# Tuning a nanobody against an Actinomycetes crystallin

The target, a crystallin from Actinomycetes: MTGRRAATTLWRPTGPTELALVRELDWRAWPPRLPEQPIFYPVLNEDYAVRIARDWNVKHDGAGYVTRFDVDTEFLSRYPVRQAGGRTILELWVPAEELDEFNAHIVGEIQVVHEFP

The starting nanobody: QVQLQESGGGLVQPGSSLRLSCAASGFTFSDRTMHWVRQAPGKGPEWVSIISTDGTGTNYATSVKGRFSISRDNPSKTLYLQMNSLRPEDSAVYYCAREGVYKFSSNPLLDLDYRGQGTQVTVSS

The predicted pose of the binder on its target:
Amino acid sequence: MTGRRAATTLWRPTGPTELALVRELDWRAWPPRLPEQPIFYPVLNEDYAVRIARDWNVKHDGAGYVTRFDVDTEFLSRYPVRQAGGRTILELWVPAEELDEFNAHIVGEIQVVHEFP
Amino acid sequence: QVQLQESGGGLVQPGSSLRLSCAASGFTFSDRTMHWVRQAPGKGPEWVSIISTDGTGTNYATSVKGRFSISRDNPSKTLYLQMNSLRPEDSAVYYCAREGVYKFSSNPLLDLDYRGQGTQVTVSS
Repeated sequence: MTGRRAATTLWRPTGPTELALVRELDWRAWPPRLPEQPIFYPVLNEDYAVRIARDWNVKHDGAGYVTRFDVDTEFLSRYPVRQAGGRTILELWVPAEELDEFNAHIVGEIQVVHEFP
Repeated sequence: QVQLQESGGGLVQPGSSLRLSCAASGFTFSDRTMHWVRQAPGKGPEWVSIISTDGTGTNYATSVKGRFSISRDNPSKTLYLQMNSLRPEDSAVYYCAREGVYKFSSNPLLDLDYRGQGTQVTVSS
């Protein structure tokens, strides 16, 4: 029945601290946002995530990771795609207060697909 | 050179309204997510509100939700904060701030790469 519940692939660049929390959540959920982080940003382009992880997370966090995860496509329709710079810089805005519901619609596990020391 | 200039602050009584403005220059304003933050004397900075590049996505700190409204006018490169039902605890210097490219940090203060000089809001009972 997999064809009836379409899933959309999303990416997120991250650092070691957030990744450790994802691991503690059994790779099934993103941790709650800090008070100064009002939006959780999944991104729609792997190359964007790679650039951020390689060029920014390494510099500021000591390492960078690109994660990949799938989310129920029908659920995602509530979040318009937003351009955050150049044409290929595409992301979703998940308000911090909605992250618990968003996590409940993740299909499968959050996977690390790139690592940058 | 990036510049952000806040205005519209002042001394008001509780329950009053104020509208803050932030004039932006030196970057493509319509390409950047913008924030308001505030800082009261002796306290750390407090995030207040965020607005998406096209103005359609917003969020607010719980302490101001329902009272404050963020907006932007991209043609005039201006960010606004409408503050209604002001309380003494809203007294602070208010800064507009530009969201940095790097917004996936474990240190959220690095998510804002420029801020202006601020405008003082004082709500005195």

Residues are numbered sequentially along each chain, without an antibody numbering scheme. All structures and binding changes here are computed predictions rather than measurements.

The target site combines loops, which carry Pro38, Tyr41, Glu91 and Trp93, with a helical stretch bearing Tyr48, Ile52 and Trp56. The binder meets it mainly through its CDR2 and CDR3 loops. Each mutant is built on the running best and compared with it.

## p.Ser52Tyr/p.Phe104Val

In the prediction, this variant seems to bind far less strongly than the starting design. Binder Ser52 originally hydrogen-bonds to target Arg82, while binder Phe104 nestles among target Arg12, Pro13, Tyr41, Val43 and Ile52. The mutant cannot be placed reliably. Tyrosine may crowd its site or valine may leave a hollow, but their effects cannot be separated.

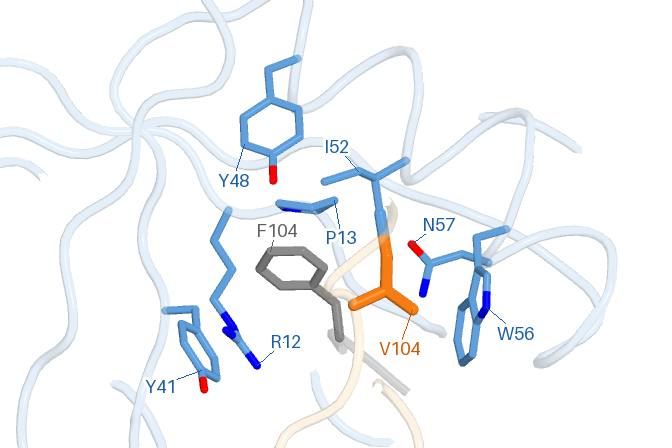
The p.Phe104Val swap, with the old side chain gray, the new one orange, and target residues including Pro13, Tyr41 and Ile52 blue. Dashes in these pictures mark polar contacts in a single prediction; the discussion ignores those that don't recur across predictions.

## p.Lys103Val

The modelled interaction of this variant loses much of its strength against the running best. Binder Lys103 lies against target Tyr41 and forms a salt bridge with target Glu91. Short, uncharged valine cannot make that bridge, which may be why no dependable binding mode emerges.

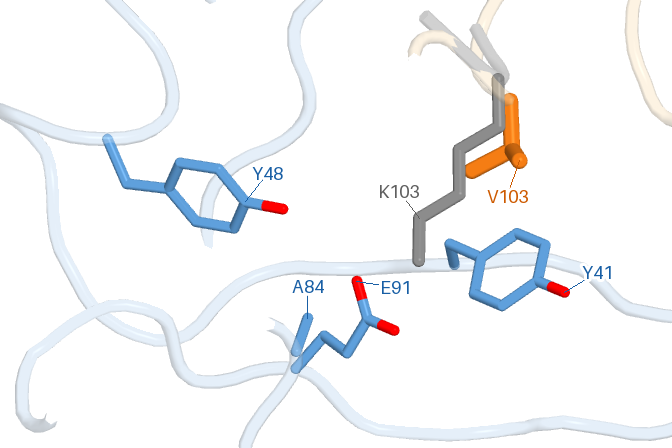
The p.Lys103Val swap beside target Tyr41 and Glu91.

## p.Asp111Trp

The binder with p.Asp111Trp is predicted to outbind the running best. In CDR3, Asp111 has no lasting target contact, whereas tryptophan rests on target Gln37 and Pro38. Its broad ring probably buries enough loop surface to outweigh losses elsewhere, including the hydrogen bond from binder Ser52 to target Arg82. The swap is carried forward.

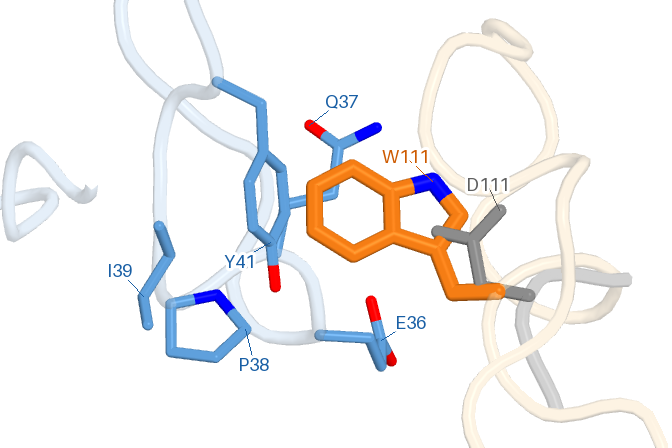
The p.Asp111Trp swap with target Gln37, Pro38 and Tyr41.

## p.Gly100Ser

In terms of predicted binding, p.Gly100Ser makes the binder superior to the running best. Neither residue touches the target consistently, so contacts do not explain the gain. Serine is less flexible than glycine and might steady CDR3. It is kept alongside Trp111.

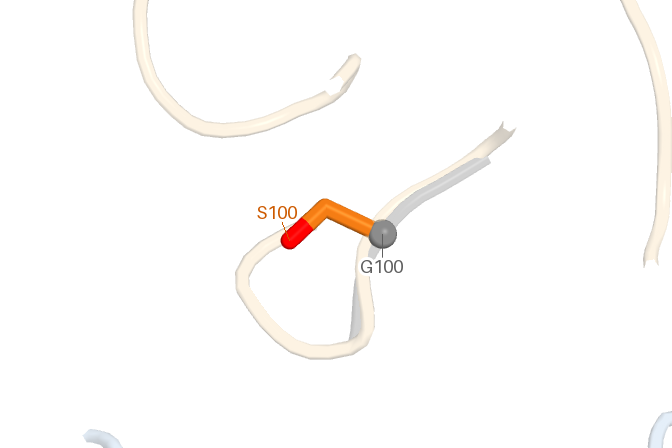
The p.Gly100Ser swap, with no target residue close enough to draw.

## p.Ser106Arg

This variant appears, as modelled, to bind more strongly than the running best. Binder Ser106 reaches target Thr17 and Glu18. Arginine extends to target Leu21, Pro31 and Leu34 and hydrogen-bonds to the Pro32 backbone. In this setting, the added reach may outweigh repulsion from nearby target Arg33. Arg106 joins the running best.

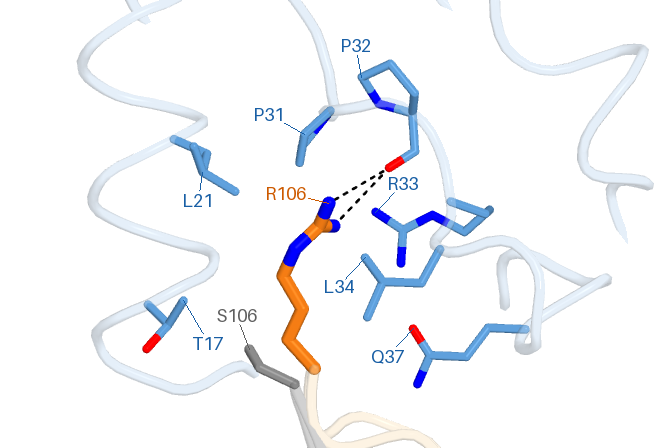
The p.Ser106Arg swap among target Leu21, Pro32, Arg33 and Leu34.

## p.Asp31Leu/p.Lys103Met

The computed interaction of this mutant is far weaker than that of the running best. Binder position 31 only grazes target Ala84 and Gly85, before and after. Met103 still leans on target Tyr41 but has no charge to pair with target Glu91. The missing bridge is the likelier cause, although the swaps come together.

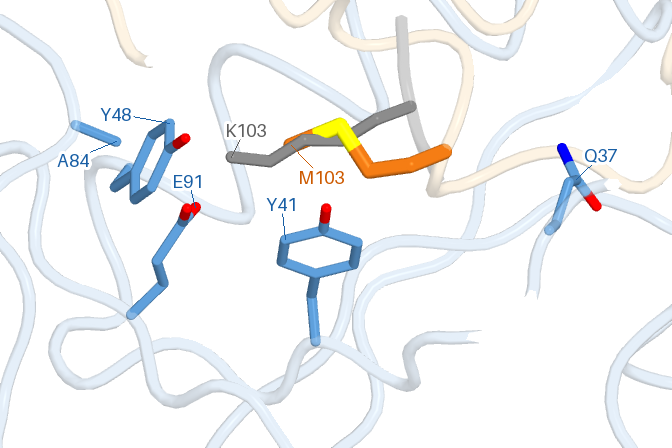
The p.Lys103Met swap near target Tyr41 and Glu91.

## p.Ile50Phe

The binder with p.Ile50Phe is expected to underperform the running best by a wide margin. In CDR2, Ile50 fits against target Ile39 and Trp93. Phenylalanine is also hydrophobic, but its rigid ring may be too large here. The mutant's placement is too uncertain to confirm this.

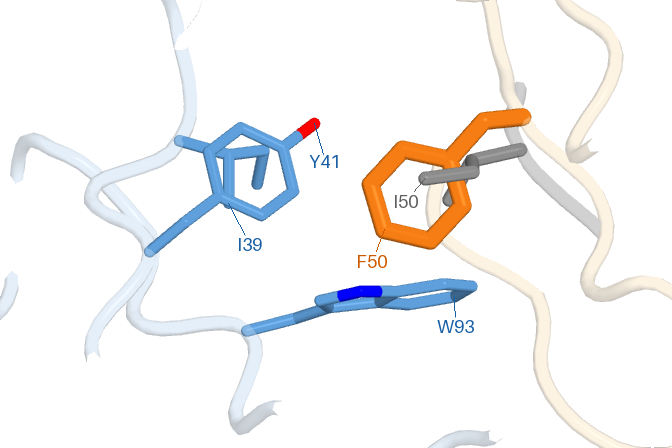
The p.Ile50Phe swap facing target Ile39, Tyr41 and Trp93.

## p.Val101Ile/p.Pro108Thr

For predicted binding, this pair leaves the binder inferior to the running best. Ile101 keeps valine's contact with target Trp56 and adds target Ile52. Binder Pro108 lies along target Leu34, Glu36 and Gln37, of which threonine retains only Leu34. Losing proline's fit and rigidity plausibly costs more than isoleucine offers.

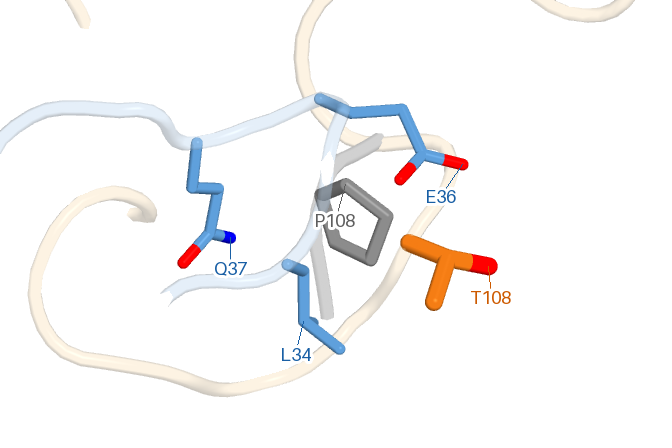
The p.Pro108Thr swap along target Leu34, Glu36 and Gln37.

## p.Thr58Val/p.Arg106Leu

The prediction suggests that this variant binds less strongly than the running best. Binder position 58 stays at the fringe, near target Trp93. Leu106 touches only target Glu18, giving up arginine's wider contacts and its hydrogen bond. That loss may matter, but Val58 could also be responsible.

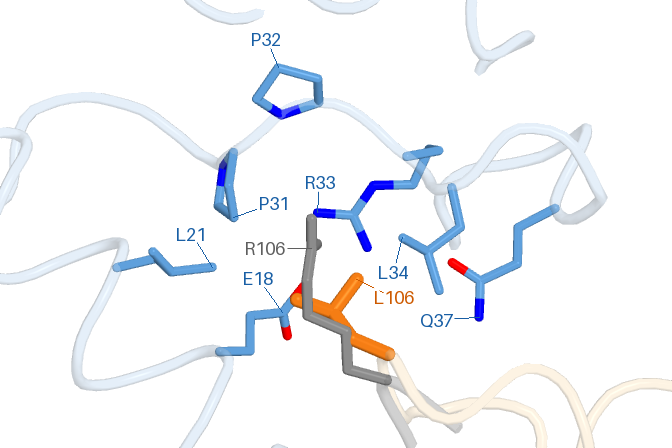
The p.Arg106Leu swap with target Glu18, Pro32 and Leu34.

## p.Lys103Phe

The modelled interaction of this variant weakens sharply against the running best. Phenylalanine preserves the contact with target Tyr41, but the bridge to target Glu91 disappears, and binder Trp47 and Ile50 lose hold of target Ile39. An aromatic ring apparently cannot stand in for the charge.

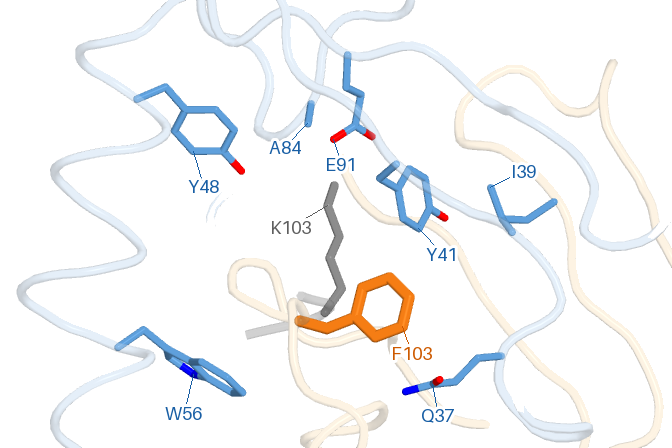
The p.Lys103Phe swap among target Ile39, Tyr41 and Glu91.

## p.Lys103Arg

The binder with p.Lys103Arg is predicted to underperform the running best. Arginine keeps both the contact with target Tyr41 and the bridge to target Glu91, which may explain why it costs less than the neutral replacements. Its bulkier tip may still shift the fit, since binder Trp47 leaves target Ile39 and binder Thr53 leaves target Ala84.

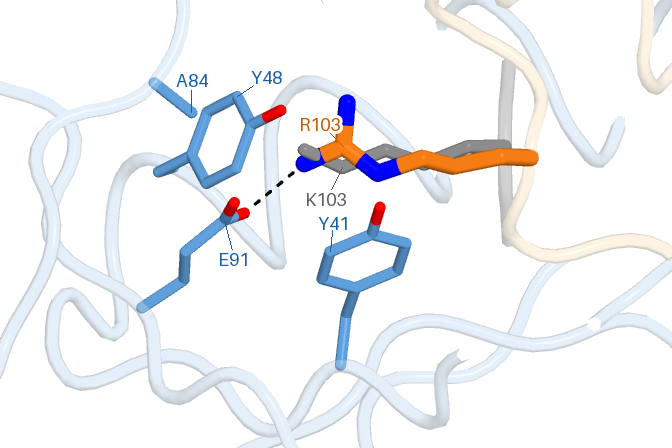
The p.Lys103Arg swap beside target Tyr41, Ala84 and Glu91.

## p.Thr53Glu/p.Glu99Thr

In computed binding, these swaps make the binder far inferior to the running best. Binder Thr53 hydrogen-bonds to the backbone of target Gln83 and touches target Ala84, whereas glutamate merely rests against Gln83. Binder Glu99 hydrogen-bonds to target Tyr41, which the shorter threonine hardly reaches. Either lost bond could contribute.

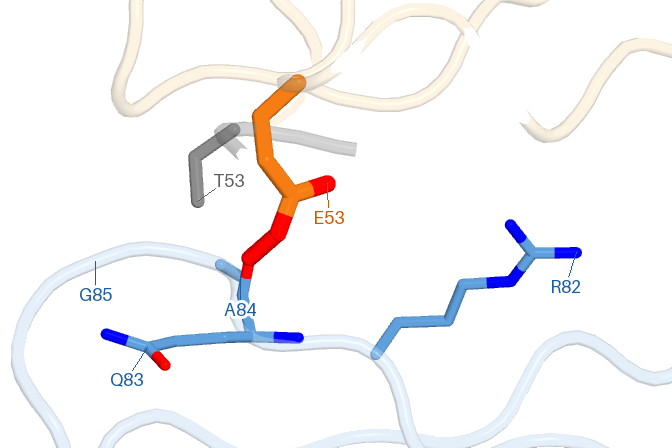
The p.Thr53Glu swap by target Gln83 and Ala84.

## p.Trp111Ala

As modelled, this variant seems to bind much less strongly than the running best. Binder Trp111 now covers target Pro38 and hydrogen-bonds to target Tyr41, while alanine touches only target Gln37. This supports the idea that the large ring itself helps, beyond removing the original aspartate's charge.

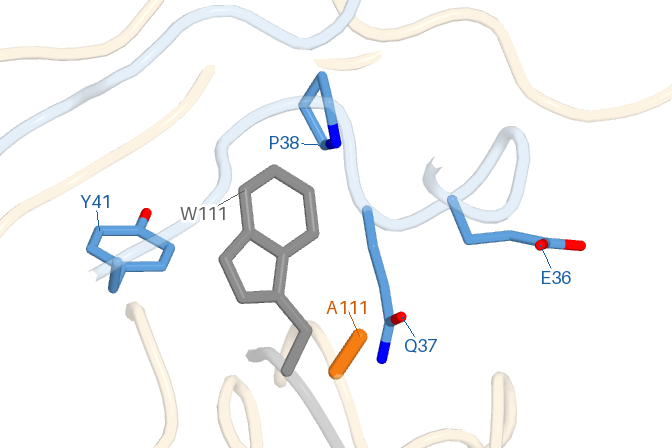
The p.Trp111Ala swap with target Gln37, Pro38 and Tyr41.

## p.Lys103Val in the Arg106 background

The predicted interaction of this variant again loses a great deal of strength against the running best. This time the complex can be interpreted: valine touches target Tyr41 but leaves target Glu91 without its salt bridge. The swaps kept so far apparently cannot compensate.

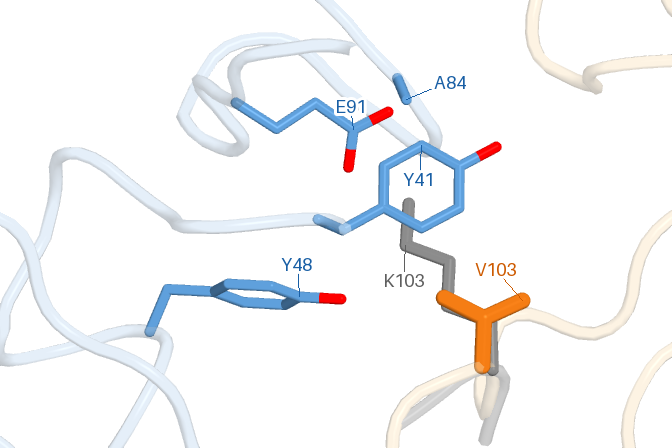
The p.Lys103Val swap near target Tyr41, Tyr48 and Glu91.

## p.Thr53Tyr/p.Gly57Tyr

The binder with these CDR2 swaps is expected to fall far behind the running best. Tyr53 keeps the hydrogen bond to the backbone of target Gln83 but loses target Ala84, while Tyr57 gains packing against target Ile39 and Trp93. These contacts do not readily explain so large a drop, though the added bulk might strain the loop.

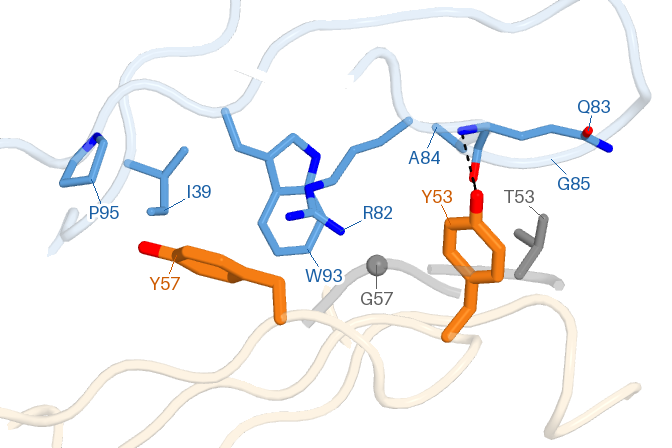
The p.Thr53Tyr/p.Gly57Tyr swaps with target Ile39, Gln83, Ala84 and Trp93.

## p.Lys103Leu

In terms of modelled binding, p.Lys103Leu leaves the binder greatly inferior to the running best. Like methionine and phenylalanine, leucine meets target Tyr41 but cannot pair with target Glu91. Hydrophobic contact seems to cover only part of lysine's role.

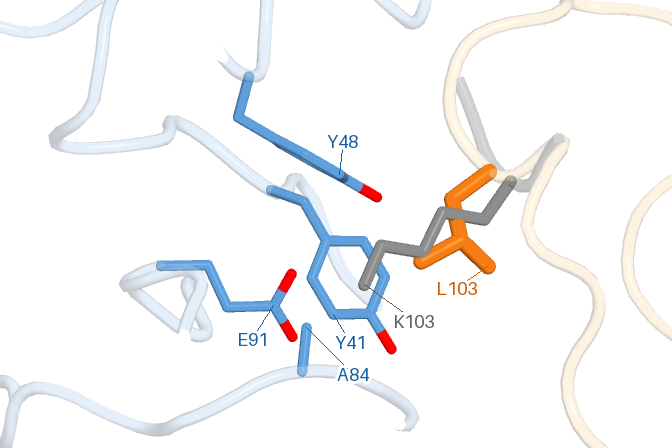
The p.Lys103Leu swap facing target Tyr41 and Glu91.

## p.Arg106Ala/p.Leu112Tyr

The prediction indicates that this variant binds more strongly than the running best. Ala106 only brushes target Leu34, and binder position 112 has no stable target contact with either residue. Elsewhere, binder Glu46 and the Trp47 backbone engage target Glu36, and binder Thr33 meets target Trp93.

Relief of the repulsion from target Arg33, or a CDR3 reshaped by Tyr112, might repay the loss of arginine's contacts. Neither swap can be credited alone, and both are kept.

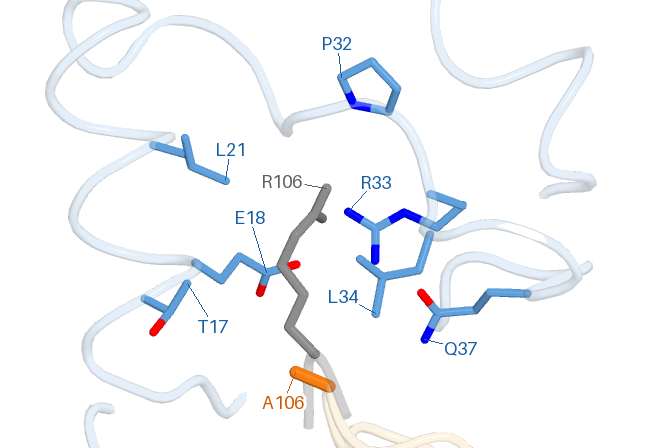
The p.Arg106Ala swap near target Arg33 and Leu34.

## p.Lys103Arg in the Ala106/Tyr112 background

The computed interaction of this variant is much weaker than that of the running best. Arginine retains the contacts with target Tyr41 and Glu91 and even adds a hydrogen bond to target Tyr48. The contacts do not explain the loss, though lysine's slimmer shape may simply fit better.

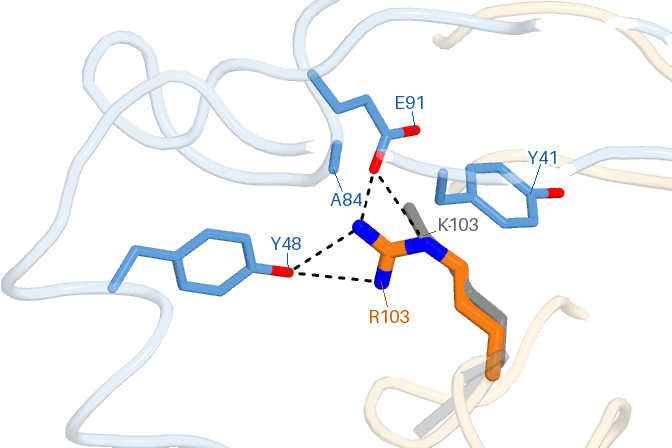
The p.Lys103Arg swap with target Tyr41, Tyr48 and Glu91.

## What the target wants from a binder

The best design overall carries p.Gly100Ser/p.Ser106Ala/p.Asp111Trp/p.Leu112Tyr relative to the start. It is predicted to bind far better than the starting design, with a confidently modelled interface.

Its sequence: QVQLQESGGGLVQPGSSLRLSCAASGFTFSDRTMHWVRQAPGKGPEWVSIISTDGTGTNYATSVKGRFSISRDNPSKTLYLQMNSLRPEDSAVYYCARESVYKFSANPLLWYDYRGQGTQVTVSS

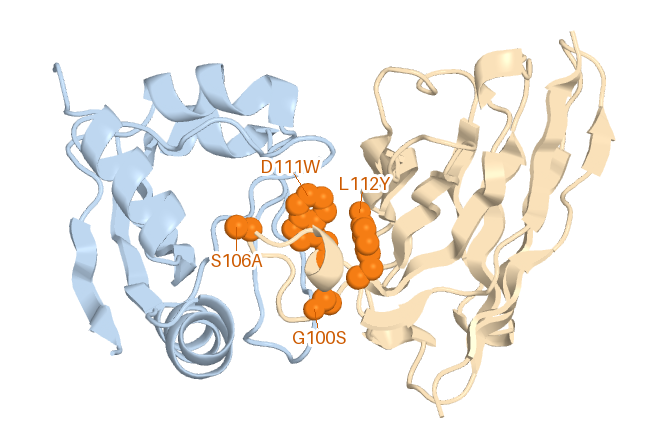
The final complex, with the target pale blue, the binder pale orange and side chains that differ from the start as orange spheres.

The predictions favor a binder anchored by CDR3. The clearest preference is for lysine at 103, which lays its hydrocarbon stem on target Tyr41 and pairs its charge with target Glu91. A large ring is favored at 111, where tryptophan finally covers target Leu34, Glu36 and Gln37. Binder Val101, Tyr102 and Phe104 supply hydrophobic and aromatic surface for the target's helical stretch, and binder Glu99 hydrogen-bonds to target Tyr41, although none of these is tested alone.

In CDR2, the predictions prefer isoleucine at 50, against target Ile39 and Trp93. They also favor binder Ser100 and the Ala106/Tyr112 pair, despite little direct contact.

The swaps to avoid, on these predictions, are replacing binder Lys103, even with arginine, and shrinking Trp111 to alanine. New aromatic bulk in CDR2 also looks risky, since every mutant that adds it is predicted to bind far more weakly.